An arginine on a β-strand marks this site on 7-carboxy-7-deazaguanine synthase from Bacillales. Beside it lies a helix bearing both hydrophobic and acidic side chains. The starting design, a 93-residue minibinder, pairs its third strand with the target's strand and lays its own helix alongside. All structures and binding outcomes here are computed rather than measured.

Target sequence: MILLHEEGIDTALETQGTMYQEWFLKIDDLTISPKPPSSNMKTDFTKLTRILDELKNGNRLQHASLKVVIFDDRDLAYAKDVHAKYPELPFYLQVGNDDTTTADDAYLLTHLLKKYEALVDQVAQDPDLNRVRVLPQLHTLLWGNKRGV

Starting binder: GNRRPRLERLSVEEDHDRGVRTIELTLIVTDDDGDERILILEEILPIDDDDDDDDDREVSFPPPSSLSDFIVLFLAAAIALRSPGRARVRLRR

Here is the predicted structure of the unmutated complex.
């Protein structure tokens, strides 16, 4: 990571936010994506807060953002809690792909579009998600579950 | 009845602090209580320093009237901008 930055290459990292690494201060695009309840992981908010405090102390918070992948309403409720705890960070919701093995691309496209539309509708109606950014899974919409495309 | 979403902005911007390019569709929507909210649809794209400034193609859309129409507009624009060539998105009105 540090060697790539010294070569003038923009660096990007997505992390679950479970452990601070000092080299996070060198990342140009740091996305912190704590896993929602549907992934059977629990967020240690003490550790997440410490990571963000370290980035703030290093004057690098402007390079960080939060993203929560949404598979169901429990994940959306969790995402609102995360956003409320850290309102100073840009906040992203992304529709989750809950069928990562199907080869039926037409089904997967229709399924993910319906989930994306549903998420957009939910965000549009929720005062706690005003100005939150909603990401599609564009790669999966275009190419399904295929790898290397 | 639901009010028609209003287009606030459709933009492509470079975020040099993060090294990415974003396409962003910002809408004003009205919830069931009559309160206006800001809805942001966004996709993150790679920065492409290799293109000249001229647009090589233009993609036109009929005027959107529903939230679903705006979703389609946003996805089509994001797909077009992911291509190697440059694209321009225009709403007819």
């Amino acid at each position: 990571m540090i060697l790539l930055h010294e070569e003038g290459i923009d660096t990007a990292l997505e992390t679950q936010g479970t452990m601070y690494q000092e080299w996070f201060l060198k990342i140009d695009d740091l996305t912190i994506s704590p896993k929602p309840p549907s992934s059977n992981m629990k967020t240690d908010f003490t550790k997440l807060t410490r990571i963000l405090d370290e980035l703030k102390n290093g004057n690098r918070l402007q390079h960080a953002s939060l993203k929560v992948v949404i598979f169901d309403d429990r994940d959306l409720a969790y995402a609102k809690d995360v956003h409320a705890k850290y309102p100073e960070l840009p906040f992203y919701l992304q529709v989750g792909n809950d069928d990562t093995t199907t080869a039926d691309d037409a089904y997967l496209l229709t399924h993910l579009l319906k989930k994306y539309e549903a998420l957009v509708d939910q965000v549009a109606q929720d005062p706690d998600l005003n100005r939150v950014r909603v990401l599609p899974q564009l790669h999966t919409l275009l190419w399904g579950n295929k790898r290397g495309v | 009845g639901n009010r028609r979403p209003r287009l606030e902005r459709l933009s492509v911007e470079e975020d040099h602090d993060r090294g990415v390019r974003t396409i962003e569709l910002t809408l004003i929507v009205t919830d069931d209580d009559g309160d206006e909210r800001i809805l942001i649809l966004e996709e993150i794209l790679p920065i492409d320093d290799d293109d000249d400034d001229d647009d090589d193609r233009e993609v036109s859309f009929p005027p959107p009237s529903s939230l679903s129409d705006f979703i389609v507009l946003f996805l089509a624009a994001a797909i077009a901008l992911r291509s190697p060539g440059r694209a321009r998105v225009r709403l007819r009105r």

Each candidate is compared with the parent sequence, the best design up to that point. Mutations are always in the binder.

## Candidate 1: Asp32→Glu

Asp32 sits in a binder loop, where its backbone hydrogen-bonds to target Gln125. Incorporating Asp32→Glu is predicted to leave affinity about the same, so the parent stays. Glu32 only grazes Gln125, suggesting that the hydrogen bond contributes little.

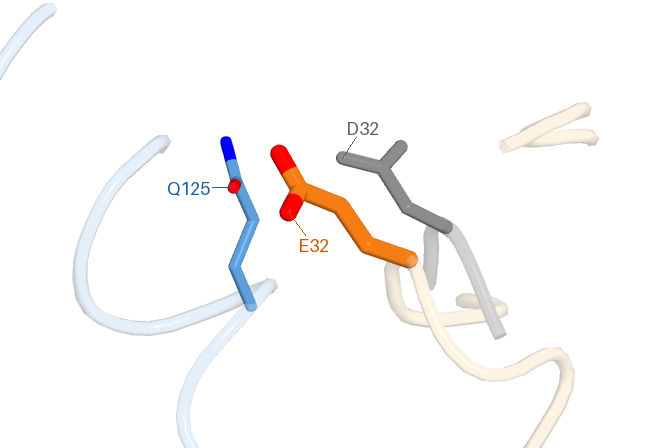
Asp32→Glu near target Gln125, with the old side chain gray, the new one orange and target residues blue. Each close-up shows one of several predicted models, with close polar atoms joined by dashes; only those that persist from model to model count as bonds in the text.

## Candidate 2: Arg37→Glu

Arg37, on the binder's third strand, rests against target Gln125, Asp126 and Pro127. The Arg37→Glu variant is predicted to bind far less tightly than the parent and is dropped. No reliable pose emerges. Reversing the charge near target Asp126 probably introduces repulsion, and glutamate also lacks arginine's reach.

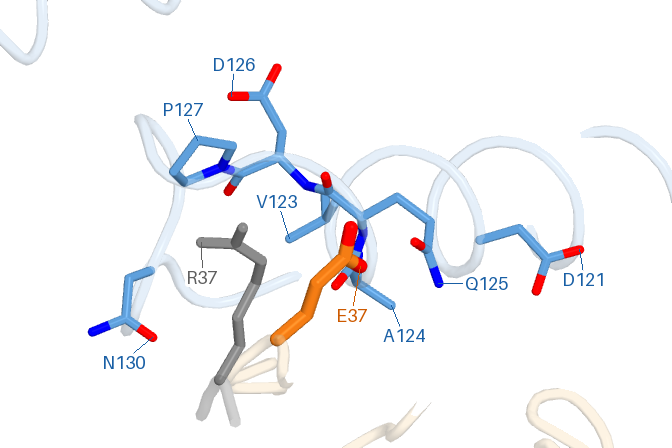
Arg37→Glu laid onto the parent's pose, near target Gln125, Asp126 and Pro127.

## Candidate 3: Ile40→Ala, Ile44→Lys, Leu67→Ala

On the third strand, Ile40 contacts target Arg131 and Arg133 and pairs its backbone with Val134, while Ile44 touches target Tyr92 and Leu135. Binder helix residue Leu67 meets target Val120 and Asp121.

Should these mutations be made, predicted recognition deteriorates sharply, and the parent is kept. The binder has no dependable placement. Lost hydrophobic packing is a likely cause, though no single mutation can be blamed.

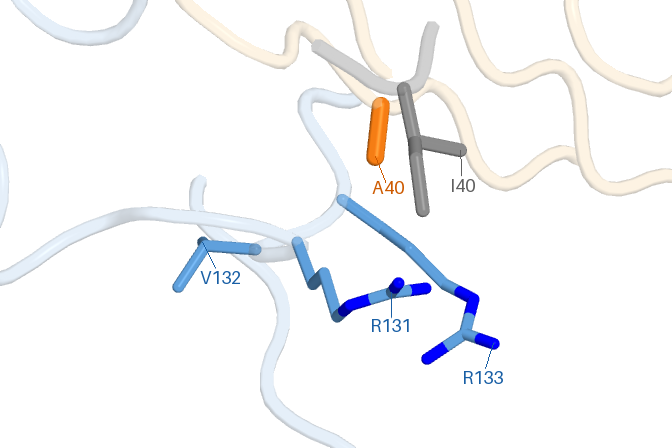
Ile40→Ala laid onto the parent's pose, beside target Arg131, Val132 and Arg133.

## Candidate 4: Arg3→Tyr

Arg3, in the binder's N-terminal loop, has no lasting contact with the target. In the computational screen, Arg3→Tyr is predicted to strengthen binding, and this becomes the parent sequence.

Tyr3 lies against target Asp121, Ala124 and Gln125 and hydrogen-bonds to Asp121. Its ring can cover the helix surface exposed around the small alanine while its hydroxyl serves the acid, which probably explains the gain. Binder Ile40 also adds backbone pairing with target Val132, while binder Asp31 and Asp32 release Gln125.

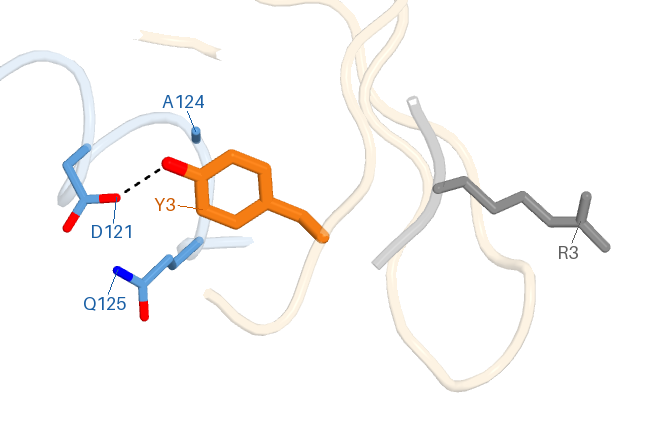
Arg3→Tyr beside target Asp121, Ala124 and Gln125, with the old binder laid onto the new pose.

## Candidate 5: Leu41→Ala

Leu41, on the third strand, presses against target Val120. Once Leu41→Ala is adopted, the binder is expected to bind much more loosely, so the mutation is discarded. The modelled pose becomes uncertain. A methyl group probably cannot fill the hydrophobic space between the binder's strand and the target's helix.

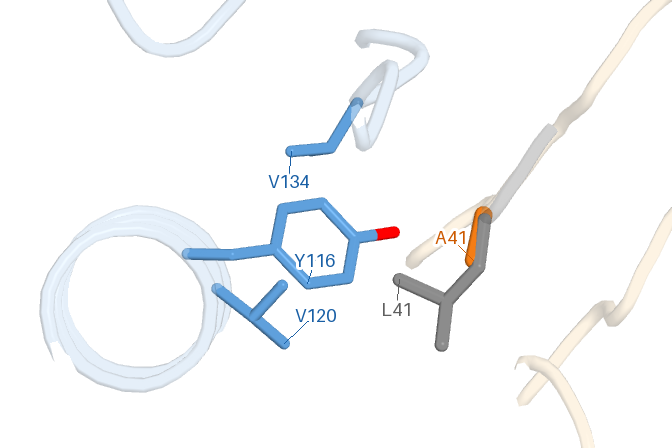
Leu41→Ala with target Tyr116, Val120 and Val134.

## Candidate 6: Tyr3→Thr, Leu41→Val

Binder Tyr3 covers target Asp121, Ala124 and Gln125, and Leu41 meets target Val120. Carrying both mutations, the binder falls far short of the parent in predicted binding and is set aside. It finds no convincing pose. Both replacements are shorter and β-branched, so either or both may fail to reach the target helix.

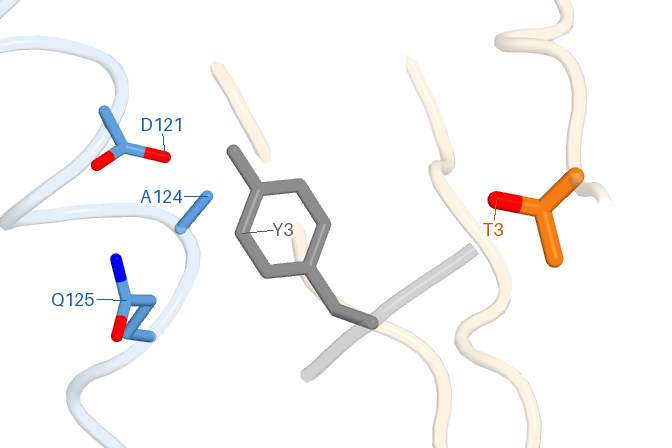
Tyr3→Thr laid onto the parent's pose, near target Asp121, Ala124 and Gln125.

## Candidate 7: Tyr3→Arg, Asp17→Arg, Leu45→Val

Tyr3 holds the target helix around Asp121, binder loop residue Asp17 has no stable partner in this parent, and third-strand Leu45 brushes target Leu138. Incorporating these mutations is predicted to reduce affinity, and the parent stands.

Arg3 makes no lasting contact, and Val45 still only brushes Leu138. Arg17 forms a salt bridge and backbone pairing with target Asp10. Given candidate 4, losing the tyrosine plausibly outweighs anything this new contact offers.

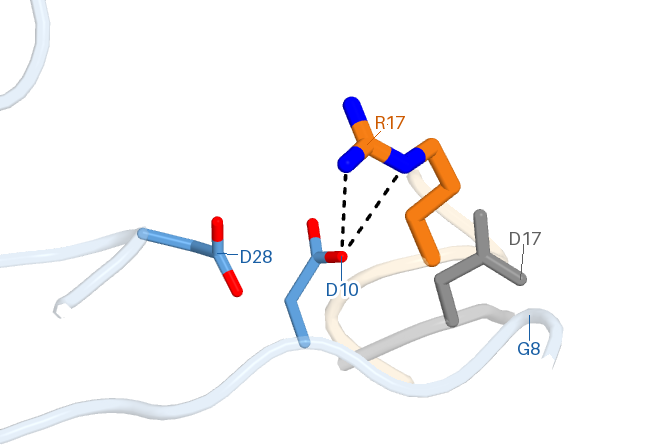
Asp17→Arg with target Gly8, Asp10 and Asp28.

## Candidate 8: Asp17→Glu, Arg37→Lys, Leu75→Ala

Asp17 has no regular partner. Arg37 now hydrogen-bonds to the backbone of target Ala124 and lies along Asp126, Pro127 and Asn130. Leu75, in the binder helix, touches target Pro136. The variant is predicted to bind far less tightly than the parent and is not kept.

Glu17 puts negative charge near target Asp10, Ala75 loses Pro136, and binder Tyr3 loses Asp121. Lys37 hydrogen-bonds to the target backbone at Val123, Ala124, Asp126 and Leu129, but no longer lies against Pro127. Repulsion and lost packing may both contribute, despite the new hydrogen bonds.

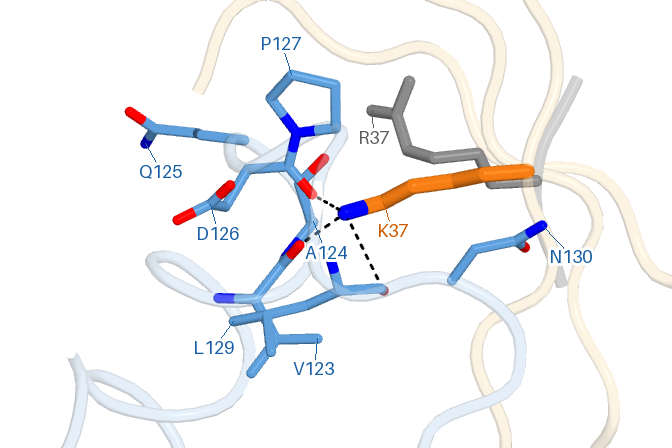
Arg37→Lys among target Val123, Ala124, Asp126, Leu129 and Asn130.

## Candidate 9: Arg37→Asn, Ile40→Leu

Arg37 sits where the target helix ends, at Ala124. Ile40 touches target Arg131 and Arg133 and pairs with the backbone of Val132 and Val134. Should both be replaced, recognition is expected to worsen greatly, so the parent remains.

No trustworthy pose results. Asparagine lacks arginine's length and charge, and leucine favors strands less than isoleucine does. Either could matter.

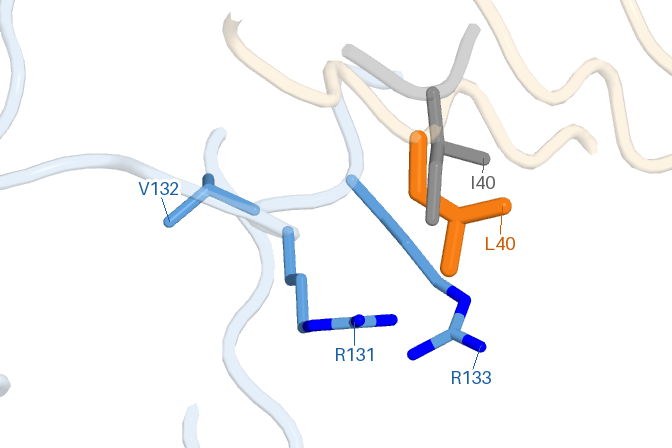
Ile40→Leu laid onto the parent's pose, beside target Arg131, Val132 and Arg133.

## Candidate 10: Leu41→Met, Glu43→His

On the third strand, Leu41 contacts target Val120, while Glu43 touches target Leu138 and hydrogen-bonds to its backbone. The screen predicts essentially unchanged binding for this pair, and the parent is retained.

Met41 reaches target Tyr116 as well as Val120. His43 keeps the Leu138 contact without the hydrogen bond. Methionine seems to supply the hydrophobic reach that alanine and valine lack, although the two mutations could be offsetting each other.

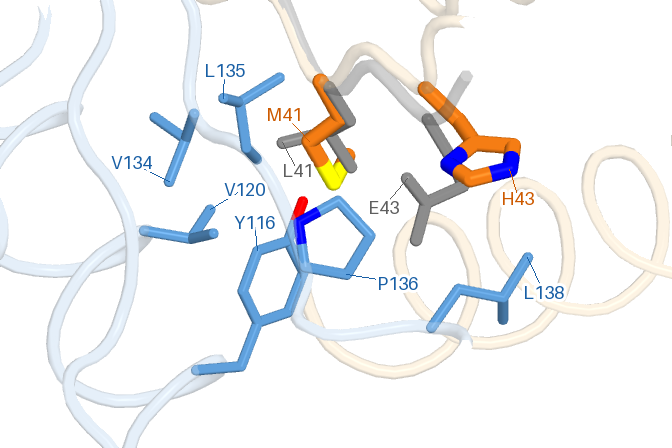
Leu41→Met and Glu43→His with target Tyr116, Val120, Pro136 and Leu138.

## Candidate 11: Arg9→Ser, Asp17→Arg

Neither Arg9, on the binder's first strand, nor loop residue Asp17 engages the target steadily. Once these mutations are adopted, the binder is predicted to bind more tightly, and it becomes the parent.

Ser9 stays out of contact. Arg17 lies against target Gly8 and Asp10, making a salt bridge and backbone pairing with Asp10 as in candidate 7, but now with Tyr3 intact. Charge complementarity is the likely benefit, though an indirect effect of Ser9 cannot be excluded.

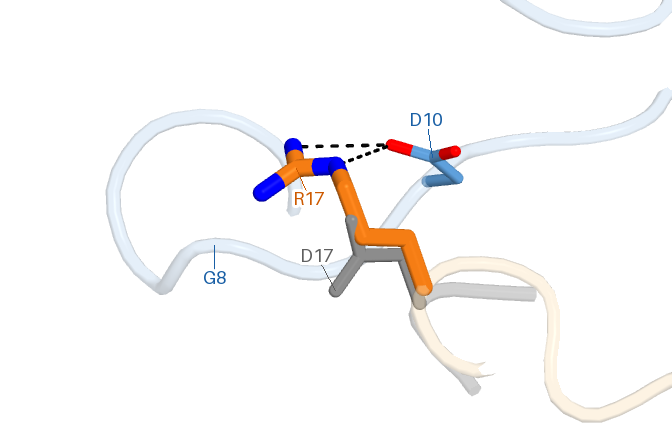
Asp17→Arg beside target Gly8 and Asp10.

## Candidate 12: Val29→Ala, Arg37→Val, Glu42→Arg

Val29, on the binder's second strand, touches target Ala124, whose backbone Arg37 also holds. Third-strand Glu42 forms a salt bridge with target Arg133, hydrogen-bonds to Tyr92, touches Leu135 and pairs with the Val134 backbone.

With these mutations, the binder greatly underperforms the parent in predicted binding and is dropped. Its pose is unresolved. Arg42 would face a like charge at Arg133, but shortening residues 29 and 37 could also account for the loss.

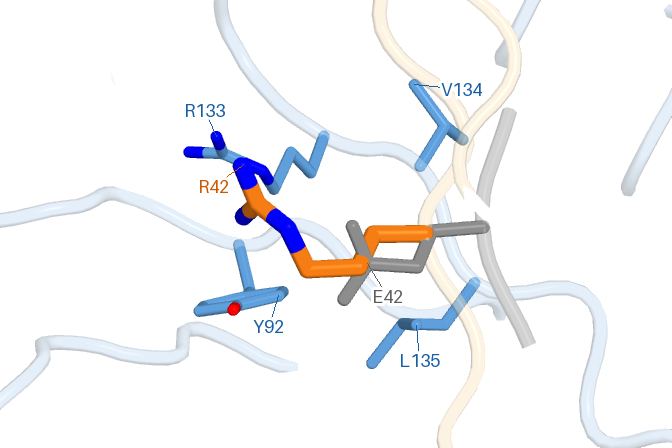
Glu42→Arg laid onto the parent's pose, near target Tyr92, Arg133 and Leu135.

## Candidate 13: Glu42→Ile, Ser68→Thr, Arg82→Trp

Glu42 bridges to target Arg133. In the binder helix, Ser68 hydrogen-bonds to target Glu117 and Arg82 leans on target Trp143. Incorporating these mutations is expected to leave affinity roughly unaltered, so the parent stays.

Ile42 keeps the backbone pairing and contacts target Tyr92, Arg133 and Leu135. Thr68 preserves the hydrogen bond, and Trp82 spreads over target Leu138, His139, Leu142 and Trp143. Either the salt bridge is dispensable or the added packing compensates for it.

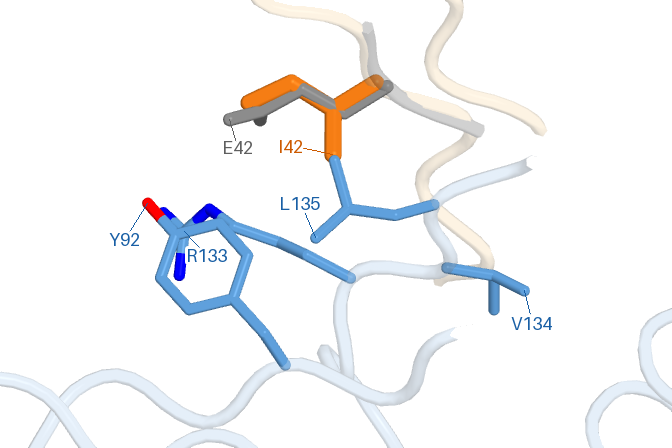
Glu42→Ile with target Tyr92, Arg133, Val134 and Leu135.

## Candidate 14: Arg21→Ala

Arg21, on the binder's second strand, has no persistent target contact. The Arg21→Ala variant is predicted to bind about as tightly as the parent and is not carried forward. Ala21 makes no contact either, consistent with a position outside the interface.

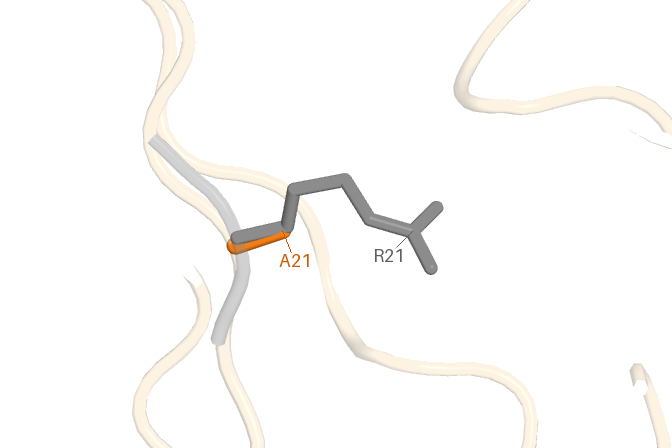
Arg21→Ala, with no target residue close enough to draw.

## Candidate 15: Asp15→Asn, Glu42→Ser, Ser68→Lys

Asp15, on the binder's first strand, sits near the like-charged target Asp10. Glu42 engages target Tyr92, Arg133, Val134 and Leu135, and Ser68 hydrogen-bonds to target Glu117. Should these mutations be made, predicted recognition improves, and the variant becomes the parent.

Asn15 only skims Asp10, and Lys68 scarcely meets Glu117. Ser42 loses the salt bridge but keeps backbone pairing with Val134 and contact with Arg133. Binder Glu24, which also forms a salt bridge with Arg133, now packs against it. A less negative binder may better suit the target's acidic patches, though no mutation is isolated.

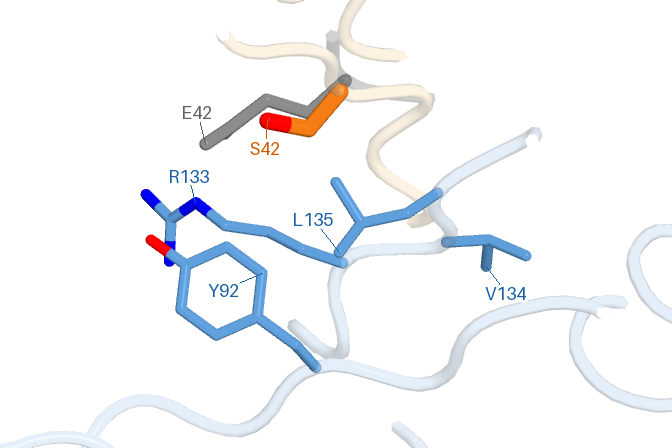
Glu42→Ser with target Tyr92, Arg133, Val134 and Leu135.

## Candidate 16: Asp32→Lys, Arg82→Lys, Ser83→Phe

Binder loop residues Asp32 and Ser83 have no consistent target contacts, while Arg82 rests on target Trp143. In the screen, these mutations are predicted to leave binding much as it is, and the parent is kept.

Lys32 remains unengaged, Lys82 meets target Leu142, and Phe83 contacts Leu142 and Trp143. As in candidate 13, extra aromatic packing at this edge brings no clear net gain.

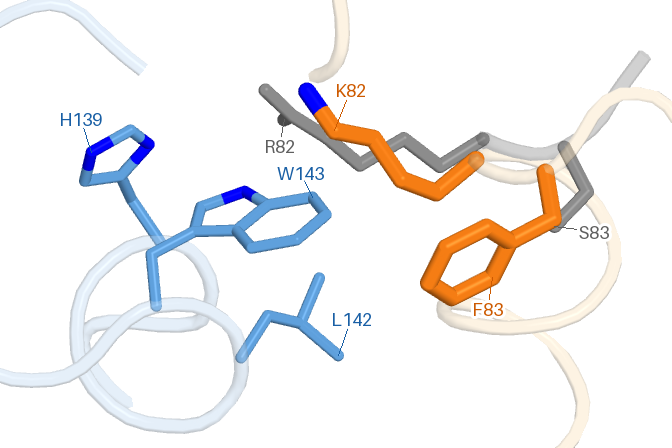
Arg82→Lys and Ser83→Phe near target His139, Leu142 and Trp143.

## The resulting design

Candidate 15 is the best overall, with a confidently modelled interface and far better predicted binding than the start. It carries Arg3→Tyr, Arg9→Ser, Asp15→Asn, Asp17→Arg, Glu42→Ser and Ser68→Lys.

Final binder: GNYRPRLESLSVEENHRRGVRTIELTLIVTDDDGDERILILSEILPIDDDDDDDDDREVSFPPPSSLKDFIVLFLAAAIALRSPGRARVRLRR

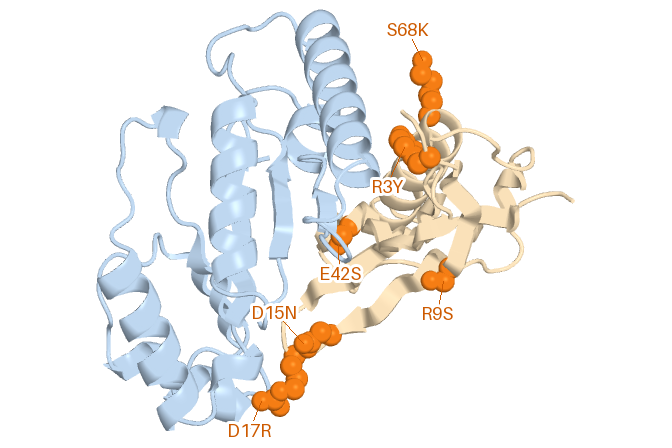
The final complex, with the target pale blue, the binder pale orange and side chains that differ from the start as orange spheres.

The predictions favor a binder strand, residues 38 to 42, paired with the target backbone from Arg131 to Val134. Next to it, position 41 needs a long hydrophobic side chain, leucine or possibly methionine, against target Val120. Binder Leu39, Leu67 and Ile71 complete that cluster in the model. On the target helix, the favored residues are tyrosine at binder position 3, covering Asp121 to Gln125, and arginine at 37, where the helix ends.

Near target Asp10, the predictions favor arginine at binder position 17 and a neutral residue at 15, although both arrive alongside other mutations. Binder Glu24 and Arg18 form salt bridges with target Arg133 and Asp29, respectively. Position 42 appears to accept neutral residues that preserve backbone pairing, while changes at 21, 32, 82 and 83 make little net difference.

The clearest things to avoid are a small residue at binder position 41, an acid at 37 and loss of Tyr3. Evidence from combined mutations also argues against other replacements of Arg37 or Ile40, trimming Leu67 or Leu75, and placing like charges opposite target Asp10 or Arg133.